Engineer: The target is a bacterial Lrp/AsnC family transcriptional regulator, with this sequence: MAAKAYCLIKVKPGKAFHVFESLSKLEYVELVEAVTGPYDIIAYLKAPDFSTLGKFILENIHTLDGIAETLTCNVIEFGK

The starting minibinder is: SVHFRKRKGEKLSLEEALEYIDWLIALAREKGLTREQVEQDFRDFWRLVLEEVKEEARRAFEEALRSL

Modelled complex:
């Protein structure tokens, strides 16, 4: 089963578009949305499995210049 | 719905530019961004807007910026 997560992202001042564009180019990023509220960007992630997804987040998202904070919410699929 | 990430290097339409401008202004109000920070962000964004609509997008940004 594919692993899915929502990554909630706060950006550094002046870096909103840089982060948005950079996320949009990444392999396992399916969708990037600009949002209001306590976070600025939500990225929907989909990878072949959670091990692959976790490595991707550590190597590509946590290292992305312009991100101030992230919160990753793994998707739980009941009944499947 | 946003699905342009699979097509790297594509330019942004006027509609996408107007949506981004609205979001950037809202972000500036929420976070207390300075005019300089907002303008820096827009300059990065503006380079990816379709050439034929760049001037229109810039005018829309300047109008929206006056609301801060």
């Amino acid at each position: 089963m594919a692993a899915k997560a929502y990554c909630l992202i706060k950006v550094k001042p002046g870096k909103a578009f840089h982060v948005f564009e950079s996320l949009s180019k990444l392999e396992y990023v399916e969708l990037v949305e600009a949002v209001t509220g306590p976070y600025d960007i939500i990225a929907y992630l989909k990878a072949p499995d959670f091990s692959t997804l976790g490595k991707f987040i550590l190597e590509n998202i946590h290292t992305l210049d312009g991100i101030a904070e992230t919160l990753t919410c793994n998707v739980i699929e009941f009944g499947k | 719905s946003v699905h342009f990430r699979k097509r790297k290097g594509e330019k942004l339409s006027l509609e996408e530019a107007l949506e981004y401008i609205d979001w950037l202004i809202a972000l500036a109000r929420e976070k207390g961004l300075t005019r300089e920070q907002v303008e820096q962000d827009f300059r990065d964004f503006w380079r990816l807007v379709l050439e034929e609509v760049k001037e229109e997008a810039r005018r829309a940004f300047e109008e929206a910026l006056r609301s801060l």

Analyst: Every structure and binding effect here is a computed prediction rather than a measurement.

Engineer: Do the binder swaps Leu18 to Lys, Tyr20 to Phe and Leu48 to Val give the target a stronger partner? The first two sit in helix 1, the third in helix 2.

Analyst: No, a roughly equivalent one is predicted. Neither design has a reliable placement on the target, so there are no contacts to compare. The start remains our reference, the best design so far.

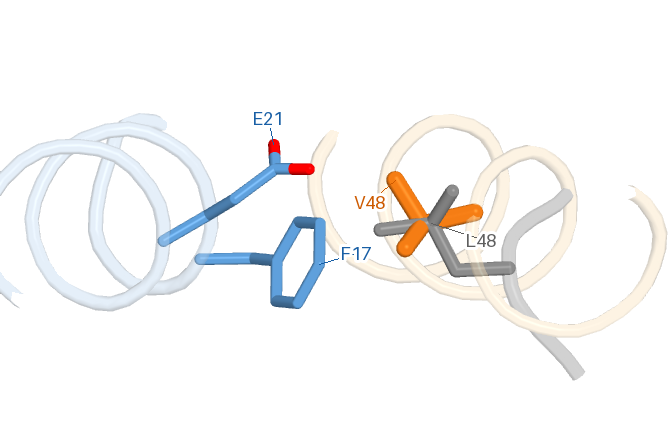
Binder Leu48 to Val, with the old side chain gray, the new one orange, and target Phe17 and Glu21 blue. These views use one predicted model apiece and draw its polar contacts as dashes; some don't hold up in repeat predictions, and the text doesn't count them.

Engineer: Does Asp44 to Trp, in helix 2, push affinity up or down?

Analyst: Down, by prediction. A small acid becomes a bulky aromatic, but with the binding mode still uncertain, contacts can't explain the drop.

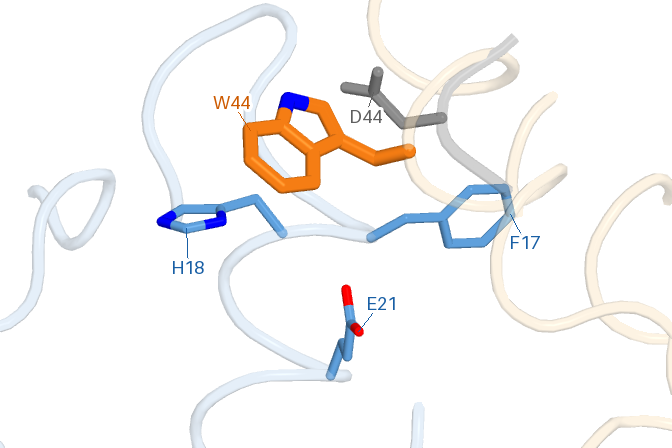
Binder Asp44 to Trp, with target Phe17, His18 and Glu21.

Engineer: What is the expected effect of Gln37 to Trp, Asp41 to Glu and Phe45 to Glu, all in helix 2?

Analyst: They are expected to diminish binding. This mutant doesn't dock convincingly either, so the cause is unclear, and the reference stands.

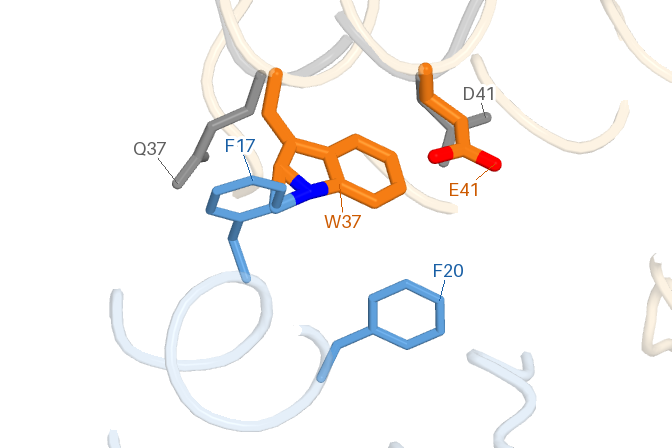
Binder Asp41 to Glu and Gln37 to Trp, with target Phe17 and Phe20, the old binder overlaid on the new pose.

Engineer: If the reference acquires the loop swap Lys6 to Met, which way does binding move?

Analyst: Upward, the prediction says, and this mutant becomes the reference. The binder now has a credible pose, with Met6 against target Phe17, Phe20 and Glu21. A flexible, uncharged side chain probably suits those aromatic rings better than lysine does.

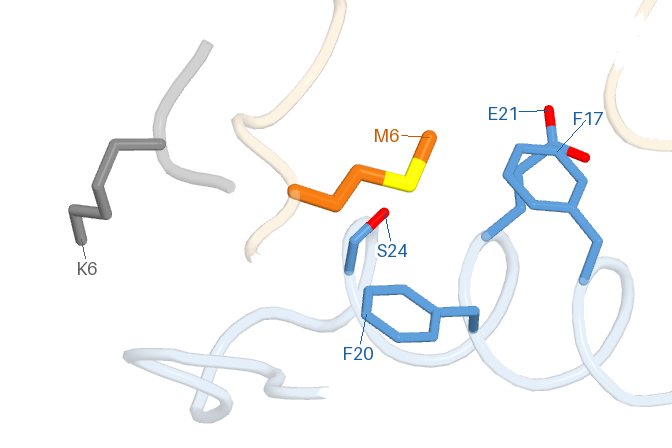
Binder Lys6 to Met, with target Phe17, Phe20, Glu21 and Ser24, the old binder overlaid on the new pose.

Engineer: Binder Phe45 rests against target Phe17. Does Phe45 to Ile make a stronger partner?

Analyst: No, a far weaker one is predicted, and the pose becomes unreliable. Isoleucine is still hydrophobic, which suggests that the ring's size or flat shape matters.

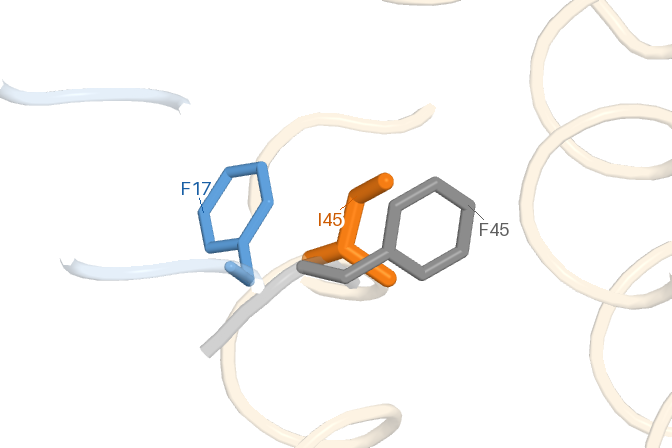
Binder Phe45 to Ile, with target Phe17.

Engineer: At that same contact, does Phe45 to Gln raise or lower affinity?

Analyst: It lowers predicted affinity sharply. Again the binder has no dependable placement, presumably because a polar amide is a poor substitute for ring-against-ring packing.

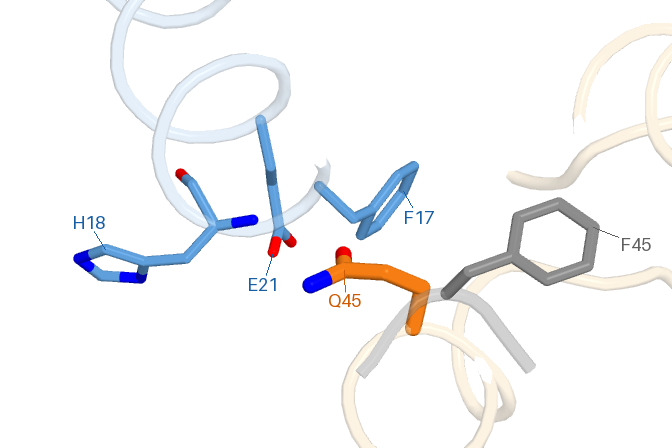
Binder Phe45 to Gln, with target Phe17, His18 and Glu21, the mutant overlaid on the earlier pose.

Engineer: Leu27, in binder helix 1, only grazes target Ala16 and Asp40. What should Leu27 to His do?

Analyst: It is expected to enhance binding greatly, and it joins Met6 in the reference. His27 sits against target Asp40. A polar ring is plausibly a better neighbour for that carboxylate than leucine's hydrocarbon, although no hydrogen bond between them is modelled.

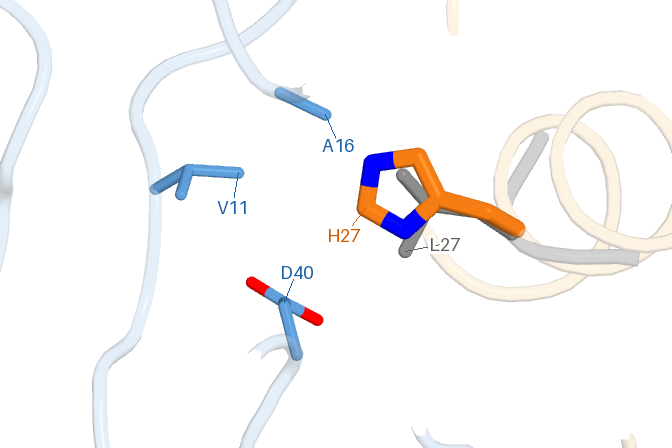
Binder Leu27 to His, with target Val11, Ala16 and Asp40.

Engineer: Suppose the reference takes Tyr20 to Phe, Asp41 to Met and Trp46 to Ile. Tyr20 touches target Phe17 and hydrogen-bonds to its backbone. Asp41 lies against target Gly14 and Ala16, hydrogen-bonding to the backbone of Ala16 and Phe17. Trp46 has no lasting contact. Where does binding go?

Analyst: Far downward in the prediction. Binder Phe20 still touches target Phe17, and Met41 target Gly14, but their hydrogen bonds vanish. New ones from binder Met6 and Lys8 to the target backbone don't compensate. Losing Asp41's polar anchor is a plausible cause, though the swaps aren't separated.

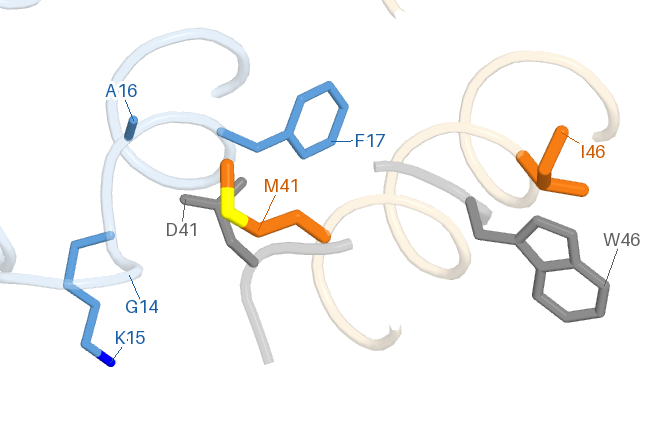
Binder Asp41 to Met and Trp46 to Ile, with target Gly14, Lys15, Ala16 and Phe17.

Engineer: Do Glu10 to Lys, Leu12 to Ala and Gln37 to Asp make a stronger partner? In the binder's loop, Glu10 has no stable contact and Leu12 touches target Phe17, while Gln37 in helix 2 meets target Pro13.

Analyst: Yes, a stronger one is predicted, and all three carry forward. Lys10 and Ala12 make no consistent contact, and Asp37 stays on target Pro13. Elsewhere, binder Trp23 trades target Asp40 for Val35, and binder Glu30 gains packing and a hydrogen bond at the backbone of target Gly37. Helix 1 may be seated better, but no single swap can take the credit.

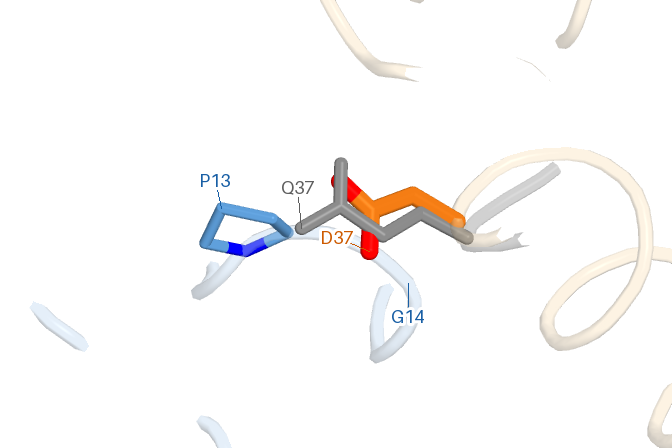
Binder Gln37 to Asp, with target Pro13 and Gly14.

Engineer: Do Val2 to Phe, Tyr20 to Phe and Phe45 to Ile push affinity up or down? Loop residue Val2 touches target Thr36, and the other two engage target Phe17.

Analyst: Down, by a large computed margin. Phe2 only brushes target Ala34, Val35 and Thr36. Binder Phe20 packs more widely but lacks tyrosine's hydrogen bond. Ile45 still reaches target Phe17, yet it is the leading suspect, given how it fares alone.

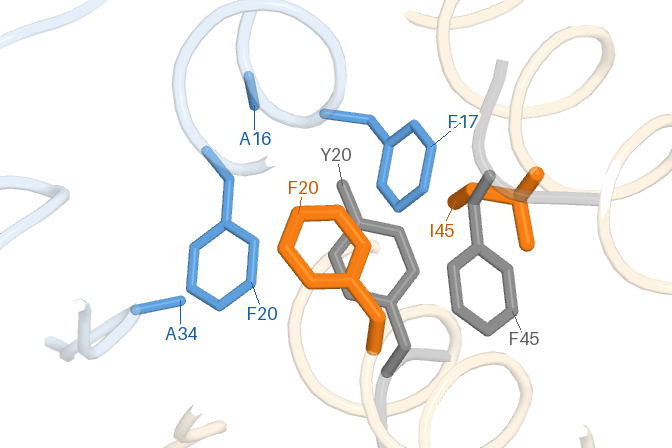
Binder Tyr20 to Phe and Phe45 to Ile, with target Ala16, Phe17, Phe20 and Ala34.

Engineer: Arg29, in binder helix 1, has no persistent contact with the target. What is expected of Arg29 to Lys?

Analyst: Essentially no effect is expected, so the reference keeps arginine. Lysine doesn't engage the target either and retains the positive charge, which probably explains the tie.

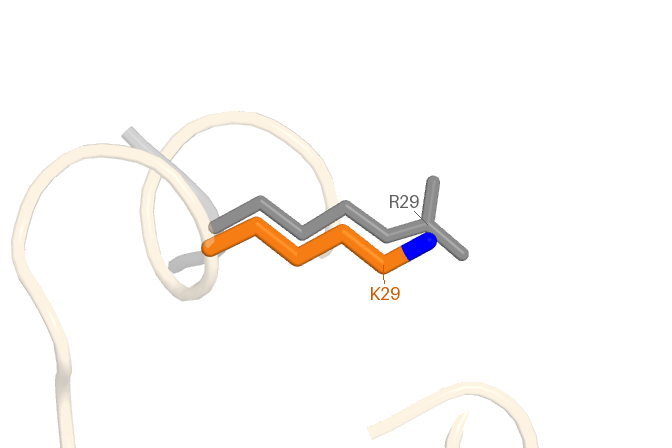
Binder Arg29 to Lys, with no target residue near enough to draw.

Engineer: If binder Phe45, still against target Phe17, undergoes the swap Phe45 to Ala, which way does binding move?

Analyst: Steeply downward, as modelled. Ala45 keeps a contact with target Phe17, but a methyl group presumably buries much less of that ring.

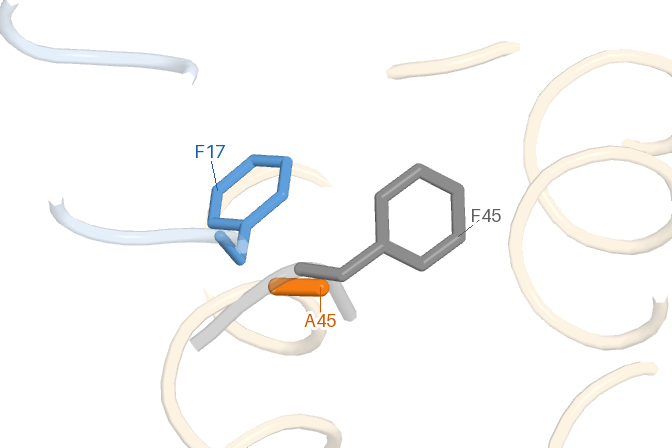
Binder Phe45 to Ala, with target Phe17.

Engineer: Is the binder a stronger partner with Tyr20 to Phe, Leu48 to Val and Leu50 to Pro? Tyr20 has its packing and hydrogen bond at target Phe17, Leu48 touches target Phe17 and Glu21, and Leu50, in the loop after helix 2, has no regular contact.

Analyst: Yes, it is predicted to be stronger, and this mutant becomes the reference. Binder Phe20 and Val48 both lie against target Phe17, so the tyrosine hydrogen bond looks dispensable, and Pro50 stays unengaged. Binder His3, Phe4 and Gln40 gain packing with target Glu33, Ala34 and Gly14 respectively, while binder Arg5 loses its salt bridge to Glu33. The fit may improve overall, but no individual swap is isolated.

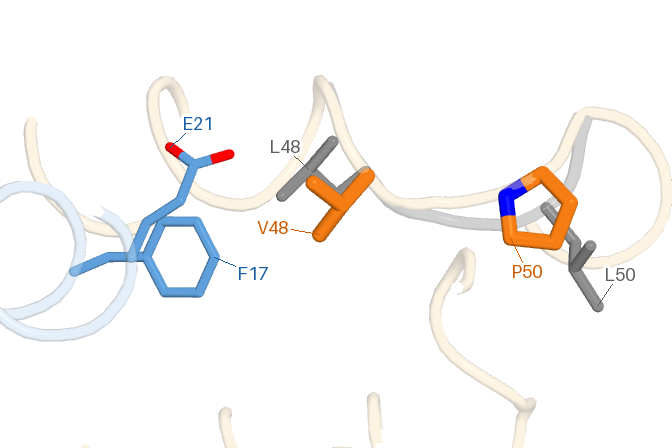
Binder Leu48 to Val and Leu50 to Pro, with target Phe17 and Glu21.

Engineer: Does affinity rise or fall with Arg5 to Gln, Phe45 to Ile and Val48 to Ile? Loop residue Arg5 leans on target Glu33, the other two on target Phe17.

Analyst: Predicted affinity falls. Both isoleucines touch target Phe17, but Gln5 lets go of Glu33, and binder Phe4, Lys8 and Trp23 lose contacts with target Ala34, Val29 and Val35 respectively. The missing Phe45 ring and a looser loop may both contribute.

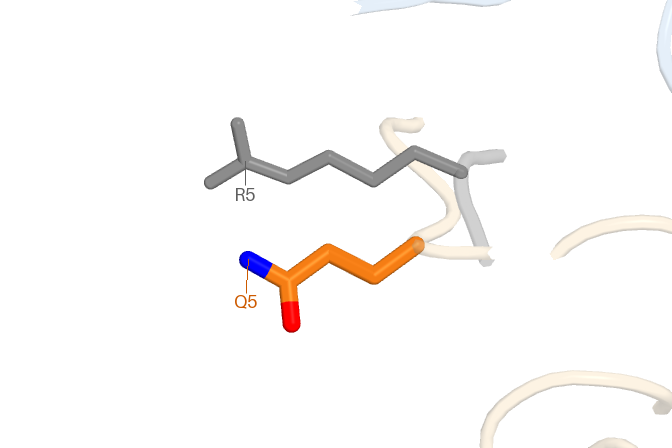
Binder Arg5 to Gln, the old binder overlaid on the new pose, with no target residue near enough to draw.

Engineer: What should His27 to Gln, Phe45 to Gln and Arg47 to Glu do? His27 meets target Asp40, Phe45 meets target Phe17, and Arg47, in helix 2, forms a salt bridge with target Glu21.

Analyst: They are expected to diminish binding severely. Gln27 hydrogen-bonds to target Asp40 and Gln45 still touches target Phe17, but the salt bridge is gone. Gln45 is already damaging alone, and reversing the charge near target Glu21 may add to the cost.

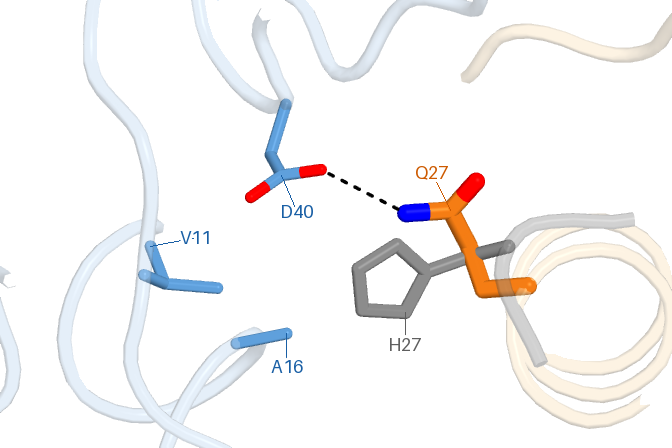
Binder His27 to Gln, with target Val11, Ala16 and Asp40.

Engineer: Binder Asp41 still nestles against target Gly14 and Ala16, hydrogen-bonded to the backbone of Ala16 and Phe17. Where would Asp41 to Lys take binding?

Analyst: Far downward, by prediction, leaving no trustworthy pose. Backbone NH groups at the start of a helix, as on this part of the target, favor a short, negatively charged acceptor. Aspartate probably caps them, which lysine cannot do.

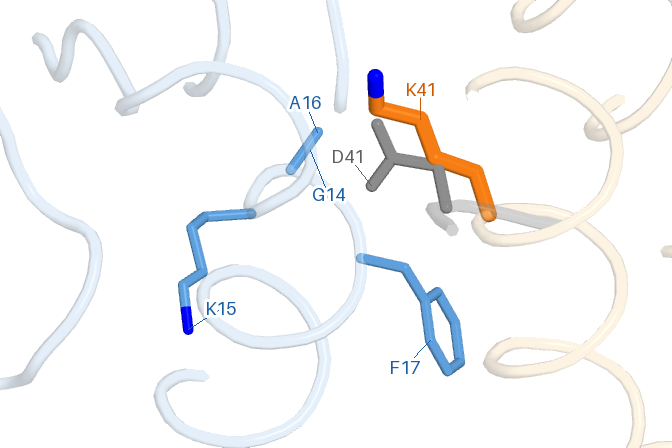
Binder Asp41 to Lys, with target Gly14, Lys15, Ala16 and Phe17.

Engineer: At that same backbone site, does Asp41 to Arg give a stronger partner?

Analyst: No, a much weaker one is computed, and its placement is uncertain too. Arginine is long, positive and a hydrogen-bond donor, so this fits the inference that the site needs a compact acceptor.

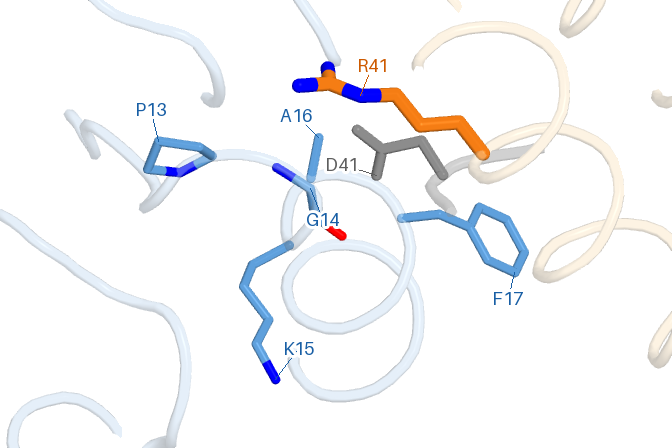
Binder Asp41 to Arg, with target Pro13, Gly14, Lys15, Ala16 and Phe17.

Engineer: Do Phe4 to Ile, His27 to Tyr and Arg47 to Lys push affinity up or down? Loop residue Phe4 touches target Phe20 and Ala34, with a backbone-to-backbone hydrogen bond to Ala34. His27 adjoins target Asp40, and Arg47 pairs with target Glu21.

Analyst: A long way down, in the prediction. Ile4 and Tyr27 keep their predecessors' contacts, but Lys47 loses the salt bridge despite its positive charge. Binder His3 and Arg5 also leave target Glu33, and Lys8 loses its hydrogen bond to target Val29. Either the missing bridge or the loosened loop could be responsible.

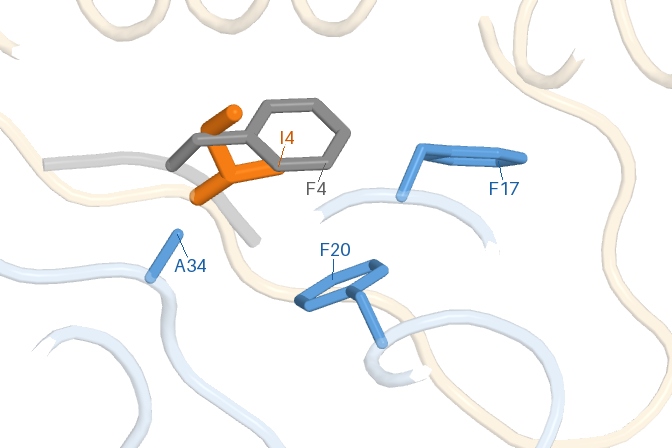
Binder Phe4 to Ile, with target Phe17, Phe20 and Ala34.

Engineer: Which design comes out best overall?

Analyst: The current reference, carrying Lys6 to Met, Glu10 to Lys, Leu12 to Ala, Tyr20 to Phe, Leu27 to His, Gln37 to Asp, Leu48 to Val and Leu50 to Pro. It has a confidently modelled interface and is predicted to bind far better than the start. Its sequence is: SVHFRMRKGKKASLEEALEFIDWLIAHAREKGLTREDVEQDFRDFWRVVPEEVKEEARRAFEEALRSL

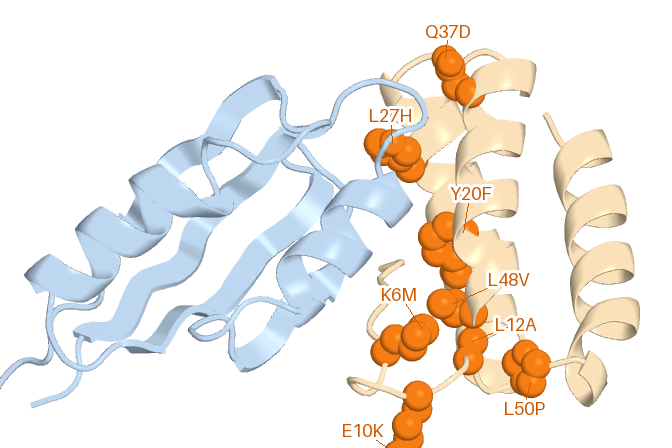
The whole final complex, with the target pale blue, the binder pale orange and side chains that differ from the start as orange spheres.

Engineer: So what does this target want from a binder?

Analyst: The predictions favor hydrophobic cover for two target rings. Target Phe17 takes an aromatic at binder position 45, supported by binder Phe20 and Val48, while target Phe20 takes binder Phe4 and Met6. They also favor a short acid at position 41, hydrogen-bonded to the backbone of target Ala16 and Phe17, and histidine over leucine at position 27, beside target Asp40. Single swaps support the choices at 6, 27, 41 and 45.

Less directly supported are the salt bridges from binder Arg47 to target Glu21 and binder Lys31 to target Asp40, and the hydrogen bonds from binder Phe4, Lys8, Trp23 and Glu30 to the target backbone. The predictions argue against small, aliphatic or polar replacements for Phe45, against long or positive side chains at 41 and, more tentatively, against swaps that break the Arg47 bridge or peel the binder's opening loop off the target's strand.